# A nanobody against a RelE/ParE toxin, side chain by side chain

A tryptophan near the start of the target chain was the most distinctive residue of this site, a large aromatic ring on a strand beside a group of helices. It belongs to a type II toxin-antitoxin system RelE/ParE family toxin from Aurantimicrobium, and our sequence may be just one domain of that protein.

The target: MTTTIPWIFYVSEVGRPVVQREIEKLKLDRYELVVFERVLLRLEAQDSTWHDSTYLGREIWEARIRLINRQVRVLYSMELEERIHLALLAAVKKTQKVPQQWITLALARRSSWRSRMDERD

The starting nanobody: DVQLVESGGGLVQPGGSLRLSCAASGRYFESRNMGWFRQAPGKEREFVVAISATGRITDAVSLEGRFTISRDNAKNTVYLQINSLRPEDTAVYYCASPRFNVATDLDEEEDYYYWGQGTLVTVSS

Co-folded model of the target and the binder:
């Protein structure tokens, strides 16, 4: 039986699914959705290559989703205690490098999320 | 993994109303898209209505708004309110959720991964 690390999308402290809203704004068509989900599936099954993700430092990773006409990035962390990929930000990459403000936002969201998990315990 | 359990089905008279519930197990329900499908005897399963994690509702045009979905994240539950029941609404009703919750078109059965066992609604003729 293959062990997988499922994807969970960050929800704000007040319950707003901000990452899923970012994804909705991409308006993925049917083909783009299939490609998007295949990348997530490979990462979930731990059957990916560095082509699927890149380490950005500070425990933040970048999932690379190459669509025909654009590139989408999902910044995420591996939350080992919960055994999940925590999706922290989704956006269309328009430059060669991931903007530092994306990394800053992802870190802030992860910190908020981890604080809530610690209080739950 | 997510487990979905429908309840609230039964025998109803034409013109009546019924509220179905779908209890979801697992963590992080607030981030899930949820949908309702139905399968009448001898027919293919068909989409009824869905609600995204962001609150966006997609419903089947052919059902003319008689089916209303809502969610209660505190109870890990989605509801299907069925009004003005007709004999042709007799079916097993299924609650379902996608694997990745990223689809924008919530009316495609092939995007749903987790399925409940269903609850039977019978509308007397």
């Amino acid at each position: 039986m293959t062990t997988t690390i499922p994807w969970i999308f960050y929800v704000s402290e007040v319950g707003r699914p901000v990452v899923q809203r970012e994804i909705e704004k991409l308006k993925l068509d049917r083909y783009e959705l299939v490609v998007f989900e295949r990348v997530l599936l490979r990462l979930e099954a731990q059957d990916s290559t560095w082509h699927d993700s890149t380490y950005l430092g500070r425990e933040i990773w970048e999932a690379r989703i190459r669509l025909i006409n654009r590139q989408v990035r999902v910044l995420y962390s591996m939350e080992l205690e919960e055994r999940i990929h925590l999706a922290l930000l989704a956006a269309v990459k328009k430059t060669q490098k991931v903007p530092q403000q994306w990394i800053t936002l992802a870190l802030a969201r992860r910190s908020s999320w981890r604080s809530r998990m610690d209080e739950r315990d | 993994d997510v487990q979905l359990v429908e309840s609230g089905g039964g025998l109803v008279q034409p013109g009546g109303s019924l509220r179905l519930s779908c209890a979801a197990s697992g963590r992080y329900f607030e981030s899930r898209n949820m949908g309702w499908f139905r399968q009448a005897p001898g027919k293919e399963r068909e989409f009824v209505v869905a609600i995204s994690a962001t609150g966006r509702i997609t419903d089947a045009v052919s059902l003319e708004g008689r089916f209303t979905i809502s969610r209660d994240n505190a109870k890990n539950t989605v509801y299907l309110q069925i009004n003005s029941l007709r004999p042709e609404d007799t079916a097993v009703y299924y609650c379902a959720s996608p694997r990745f919750n990223v689809a924008t078109d919530l009316d495609e059965e092939e995007d749903y991964y987790y399925w409940g066992q269903g609850t039977l609604v019978t509308v007397s003729s």

Every structure and binding effect here was predicted by computer, and none is an experimental finding. Numbering runs sequentially along each chain, without an antibody scheme.

At the start, the binder's Phe100, in CDR3, lay against that tryptophan, Trp7. Its neighbour Val102 met the target's Phe9 and nearby helices, while CDR1 reached toward the target's Ile8 and CDR2 toward its Glu24. Each variant was built from the working design, the best so far, and compared with it.

## S52D, R99L, F100M and D111L

With S52D, R99L, F100M and D111L, predicted affinity fell sharply. No reliable complex emerged, so there were no new contacts to inspect. In the starting CDR3, Arg99 and Asp111 had formed salt bridges with the target's Glu44 and Arg30, and Phe100 had covered its Trp7, Leu40 and Leu41. Disturbing them together may have been too much.

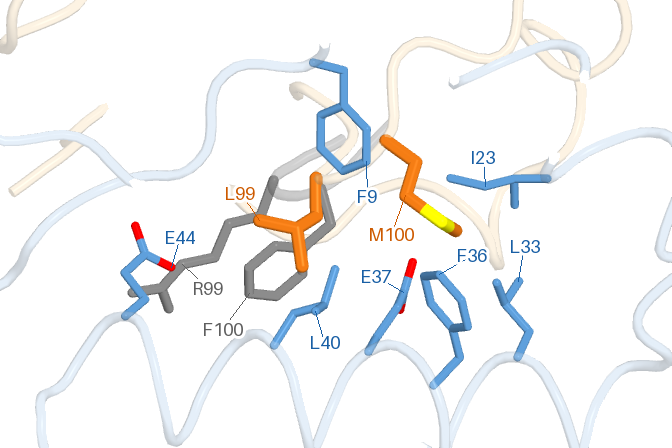
F100M and R99L near the target's Glu37, Leu40 and Glu44, with old side chains gray, new ones orange and target residues blue. Each close-up shows one of several predicted models, with close polar atoms joined by dashes; some don't hold up in repeat predictions, and the text doesn't count them.

## Y28Q, S52I, V102F and D111A

Swapping in Y28Q, S52I, V102F and D111A left a weaker predicted binder. Phe102 kept valine's partners and also reached the target's Leu40. However, Gln28 in CDR1 gave up tyrosine's contact with the target's Trp113, despite gaining a hydrogen bond to the Phe9 backbone. The binder's Thr54 also lost its hydrogen bond to Glu24, and Ala111 held nothing. The losses apparently outweighed the gains.

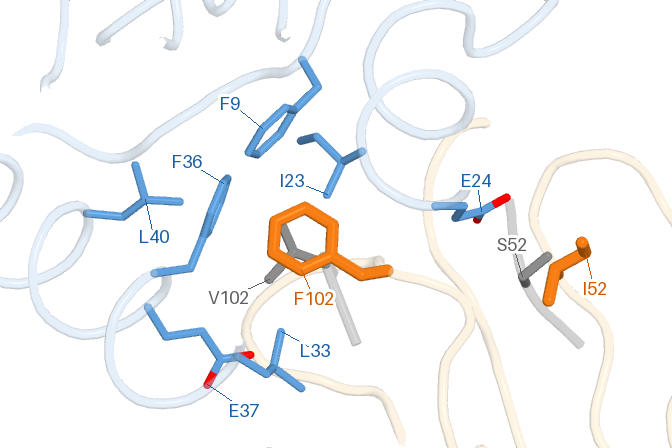
V102F and S52I with the target's Phe9, Ile23, Glu24, Phe36 and Leu40.

## T54V and F100S

The T54V, F100S variant, modelled with the target, seemed a much weaker binder. Valine resembles threonine in shape but lacks the hydroxyl suited to the target's Glu24. The binder shifted, carrying Val54 over to the target's Phe9, Ile23 and Glu37. Ser100 made a hydrogen bond to the target's Glu44 but abandoned Trp7 and the leucines. Either substitution could have unseated the binder.

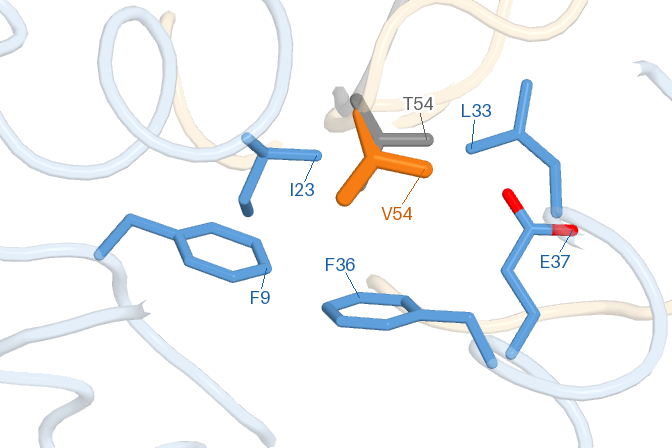
T54V near the target's Phe9, Ile23 and Glu37, with the old binder superimposed on the new pose.

## Y28G, T54S, R99I and E108I

The variant with Y28G, T54S, R99I and E108I was predicted to bind worse than the working design. Gly28 only grazed the target's Ile8, and Ile99 could not pair with its Glu44. Ser54 retained a hydroxyl yet lost threonine's hold on the target's Gln20, Arg21 and Glu24, suggesting that the methyl group mattered too.

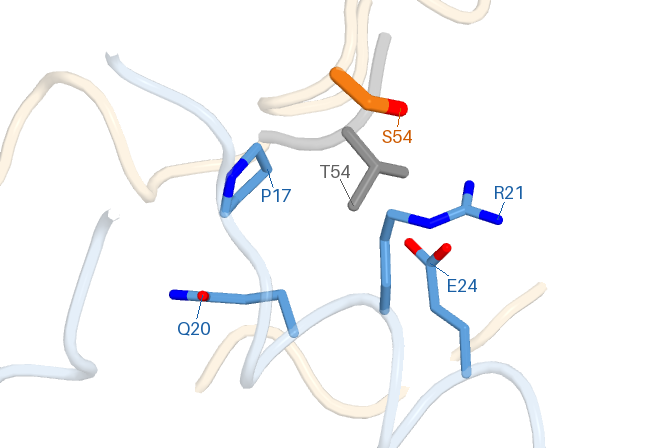
T54S beside the target's Pro17, Gln20, Arg21 and Glu24.

## S31R, F100S, N101E and T104S

Here S31R, F100S, N101E and T104S greatly lowered predicted binding. The model could not place the binder with any certainty. Serine again removed the hydrophobic bulk at binder position 100. Meanwhile Ser31 and Asn101, whose backbones had bonded to the target's Gln20, both became charged, which may have added to the damage.

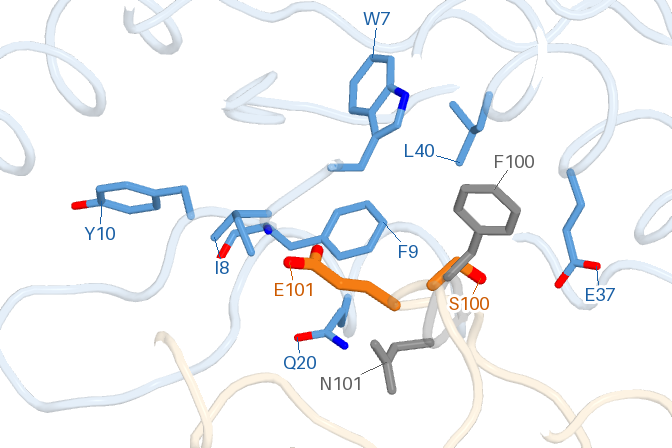
F100S and N101E near the target's Trp7, Phe9, Gln20 and Leu40, with the variant overlaid on the earlier design's pose.

## Y28D, R56N, F100Y and V102T

With Y28D, R56N, F100Y and V102T, expected affinity dropped steeply, and the binding position was again uncertain. Tyr100 and Thr102 each brought a hydroxyl to a largely hydrophobic surface, and Asp28 put a charge where a ring had met the target's Ile8. Burying unpaired polar groups is costly, which offers a plausible explanation.

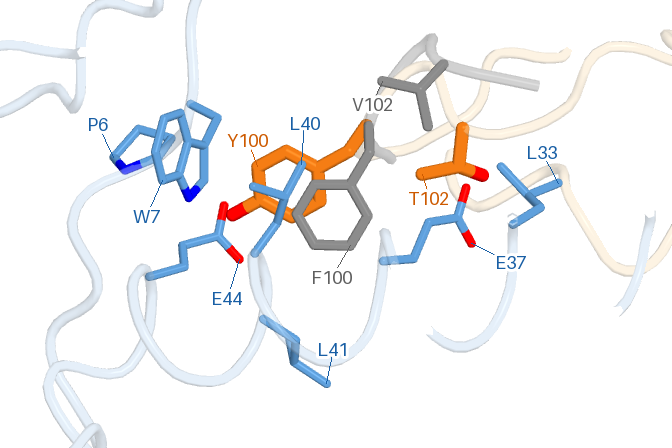
F100Y and V102T near the target's Trp7, Leu33, Leu40 and Leu41, with the variant overlaid on the earlier design's pose.

## R27K and E108P

Swapping in R27K and E108P gave a stronger predicted binder, which became the working design. The contacts hardly explained it. Lys27, in CDR1, lost arginine's hydrogen bond to the backbone of the target's Glu82 and sat near the like-charged Arg120. Pro108, like the glutamate before it, only brushed the target's Arg30. The binder's Thr54 did gain a backbone hydrogen bond to Arg21, and proline may have stiffened CDR3.

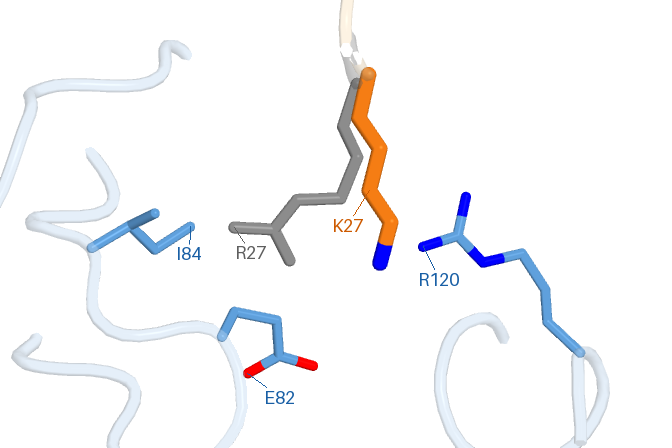
R27K with the target's Glu82, Ile84 and Arg120.

## E30W, A103F, T104W and E110D

Modelled in the complex, the E30W, A103F, T104W, E110D variant appeared far weaker. The binder's Trp30 newly reached the target's Trp113, and Trp104 lay against the target's Glu24 and Lys27. Phe103 found only alanine's old partner, Leu33, while the shorter Asp110 lost the salt bridge to the target's Arg30. Added bulk may have crowded the interface, although the contacts did not account for so large a drop.

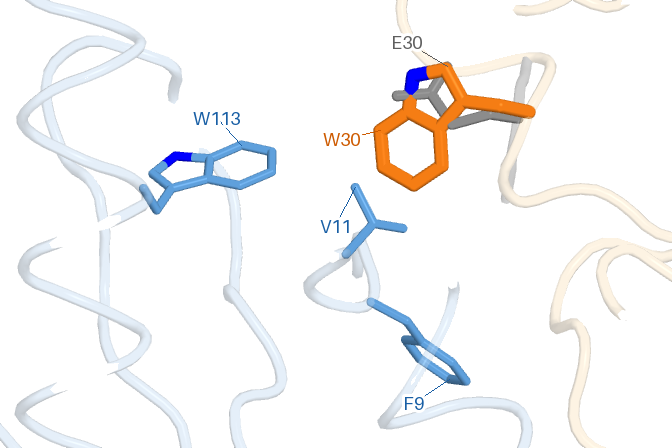
E30W with the target's Phe9, Val11 and Trp113.

## F100L and D111L

The F100L, D111L variant was judged the better binder by prediction, and both substitutions were carried forward. Leu100 retained the target's Trp7, Glu37, Leu40 and Leu41, giving up only Glu44. Leu111 sacrificed a salt bridge to the target's Arg30, and the binder's Glu110 lost its own, but an acid no longer sat beside the target's Glu37. Relief of that repulsion may have helped. D111L had also appeared in a much poorer variant, so its company evidently mattered.

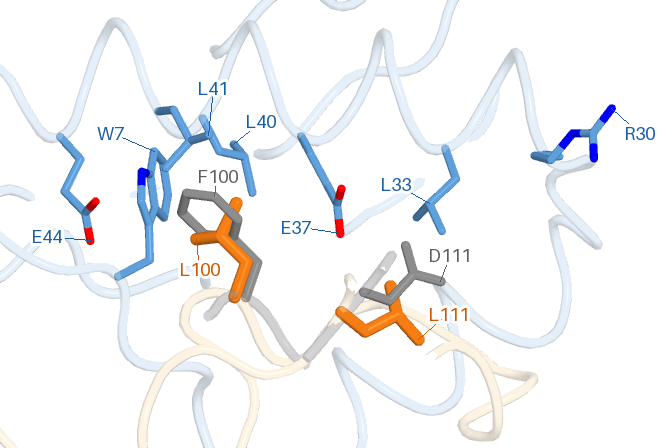
F100L and D111L with the target's Trp7, Arg30, Glu37, Leu40 and Leu41.

## T54N and R99S

Here T54N and R99S cut predicted binding severely, leaving no dependable model of the complex. The binder's Thr54 had been hydrogen bonded to the target's Arg21 and Glu24, while Arg99 had rested on Leu41 and paired with Glu44. Asparagine lacks threonine's compact branched shape, and serine has neither arginine's reach nor its charge. Either loss could have been responsible.

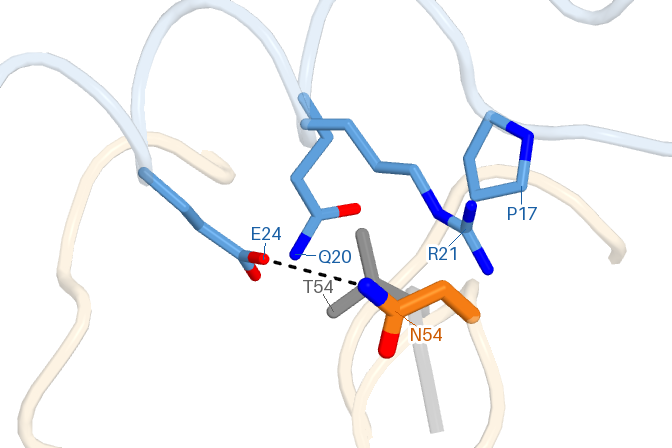
T54N beside the target's Pro17, Gln20, Arg21 and Glu24.

## Y28S, S31T, R99F and L111N

With Y28S, S31T, R99F and L111N, computed affinity plunged, and no convincing arrangement was found. Phe99 could offer the target's Leu41 a hydrophobic surface but had no charge for Glu44, and Ser28 removed the ring that had covered the target's Ile8. These seemed the likeliest causes, though neither was tested alone.

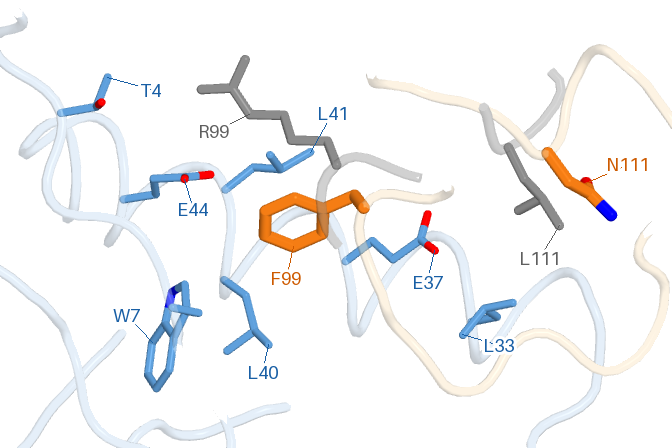
R99F and L111N near the target's Trp7, Glu37, Leu41 and Glu44.

## S31T, S52A, R56T and V102I

Swapping in S31T, S52A, R56T and V102I strengthened predicted binding, and this became the working design. Ile102, slightly longer than valine, kept the target's Phe9, Ile23, Phe36 and Glu37 and extended to Leu33 and Leu40. In CDR2, Thr56 formed a hydrogen bond to the target's Glu24, which arginine had only skimmed. Thr31 preserved the backbone bond to the target's Gln20, and Ala52 made no lasting contact. Fuller hydrophobic packing and the new bond were both reasonable explanations.

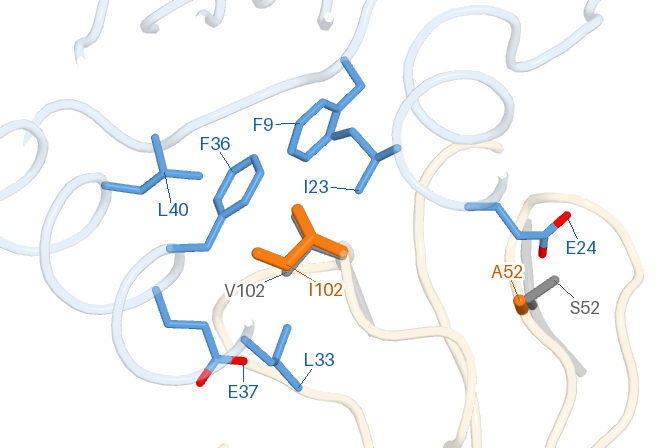
V102I and S52A with the target's Phe9, Ile23, Glu24, Leu33, Phe36 and Leu40.

## T31S, R32Y, T56K and A103G

The modelled T31S, R32Y, T56K, A103G variant seemed a weaker binder. Ser31 kept the bond to the target's Gln20, and Tyr32 scarcely reached its Ile8. Lys56, despite a complementary charge, lost contact with the target's Glu24. Gly103 loosened from the target's Leu33, and neighbouring Ile102 withdrew from Ile23 and Leu40, perhaps because glycine made the loop more flexible.

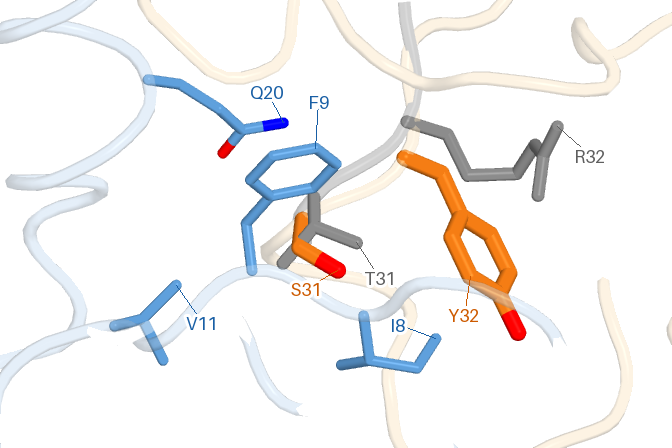
T31S and R32Y near the target's Ile8, Phe9, Val11 and Gln20.

## T56H and L100F

The T56H, L100F variant was predicted to bind about as well as the working design, which stayed in place. His56 lost the hydrogen bond to the target's Glu24, and Phe100 traded contact with Trp7 for contact with Glu44. Unless the effects cancelled, that bond was dispensable, and leucine and phenylalanine served similarly at position 100.

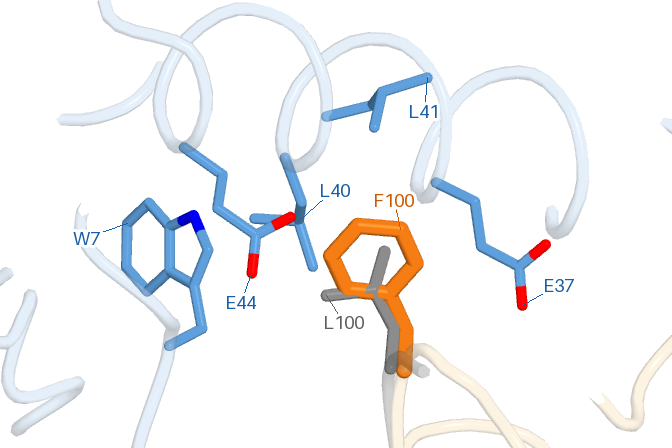
L100F with the target's Trp7, Glu37, Leu40, Leu41 and Glu44.

## Y28E and A53I

Here Y28E and A53I markedly lowered predicted binding. Ile53 settled against the target's Pro17 and Gln20, but Glu28 lost the target's Ile8, a hydrophobic partner poorly suited to a carboxylate. The binder's Glu30, Thr54 and Ile102 also lost contacts, hinting that the disturbance spread through all the binding loops.

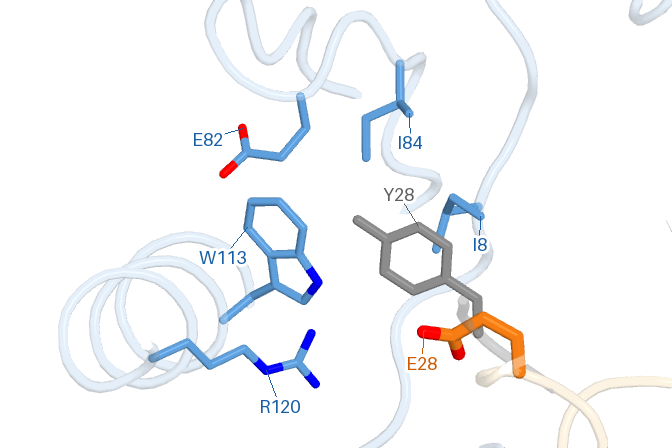
Y28E near the target's Ile8, Glu82, Ile84, Trp113 and Arg120.

## Y28E, N101Q, A103Q and P108T

With Y28E, N101Q, A103Q and P108T, modelled affinity fell a long way. This time Glu28 stayed against the target's Ile8, and Gln101 kept the backbone bond to Gln20 while reaching Phe9. But Gln103 and Thr108 eased away from the target's Leu33 and Arg30, and the binder's Glu30 again lost Val11. These modest changes only partly explained the decline, although the repeat cast suspicion on Y28E.

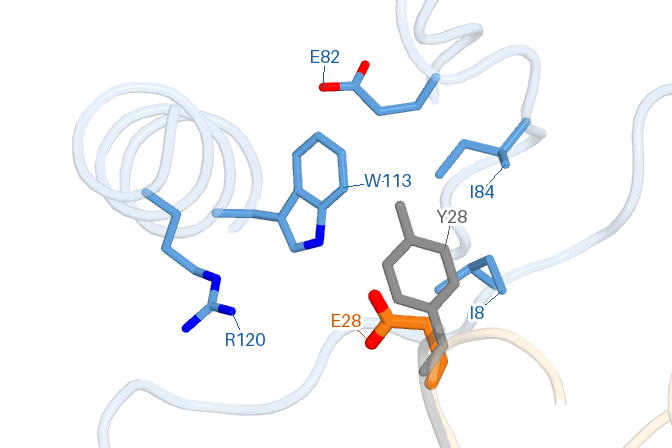
Y28E with the target's Ile8, Ile84, Trp113 and Arg120.

## N101P and I102V

Swapping in N101P and I102V produced a weaker binder in the prediction. Pro101 lay against the target's Phe9 and Gln20, but the backbone hydrogen bond to Gln20 disappeared, perhaps because proline has no amide hydrogen and restricts the loop. Val102 fell short of the target's Leu40. Both losses may have contributed.

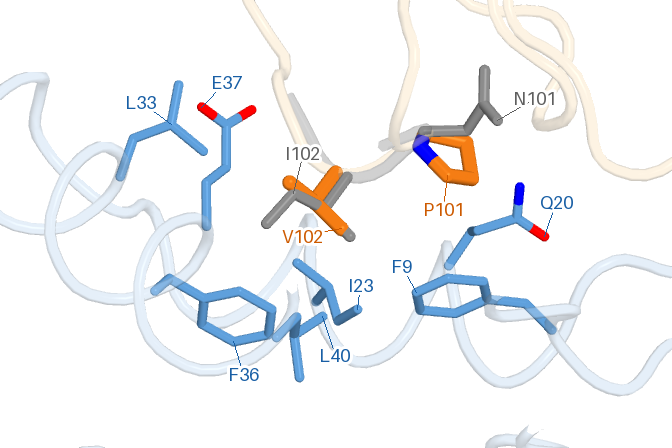
I102V and N101P with the target's Phe9, Gln20, Ile23, Phe36 and Leu40.

## Y28L and L100R

In the modelled complex, the Y28L, L100R variant looked much weaker. Arg100 formed salt bridges with the target's Glu37 and Glu44 but left Trp7 and Leu41. The binder moved, Thr31 lost its bond to the target's Gln20, and Leu28, though hydrophobic, failed to hold Ile8. The new charge pairs apparently could not compensate.

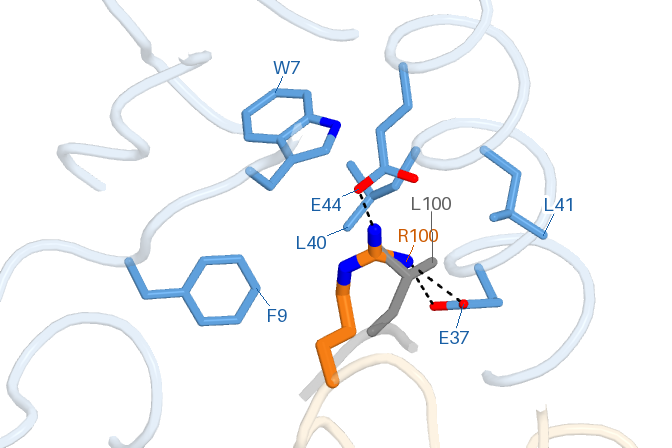
L100R with the target's Trp7, Phe9, Glu37, Leu40 and Glu44.

## What this target wanted from a binder

The best design carried R27K, S31T, S52A, R56T, F100L, V102I, E108P and D111L. It was predicted to bind far better than the starting nanobody, with a confidently modelled interface.

Its sequence: DVQLVESGGGLVQPGGSLRLSCAASGKYFETRNMGWFRQAPGKEREFVVAIAATGTITDAVSLEGRFTISRDNAKNTVYLQINSLRPEDTAVYYCASPRLNIATDLDPEELYYYWGQGTLVTVSS

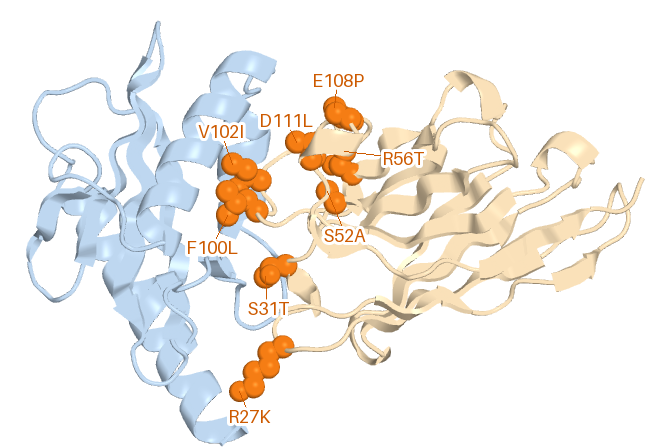
The whole final complex, with the target pale blue, the binder pale orange and side chains that differ from the start as orange spheres.

Because substitutions always came in groups, each preference remained an inference. At the centre, the predictions favored hydrophobic CDR3 side chains of the right size: leucine or phenylalanine at 100 for the target's Trp7, Leu40 and Leu41 patch, and isoleucine at 102 for the surface around Phe9, Ile23 and Phe36. Variants with polar or charged residues at either position fared poorly.

Around that centre, they favored keeping the binder's Tyr28 against the target's Ile8, Thr54 beside Arg21 and Glu24, and Arg99 paired with Glu44. Every variant that replaced one of these was predicted to be worse. They also favored backbone hydrogen bonds from binder positions 31 and 101 to the target's Gln20, and a small alanine at 103 against Leu33. Position 56 was more tolerant, and the best design had no acid at 111 near the target's Glu37.

Finally, the predictions argued against crowding the edges with large aromatic rings, and against buying salt bridges at the expense of the central hydrophobic fit.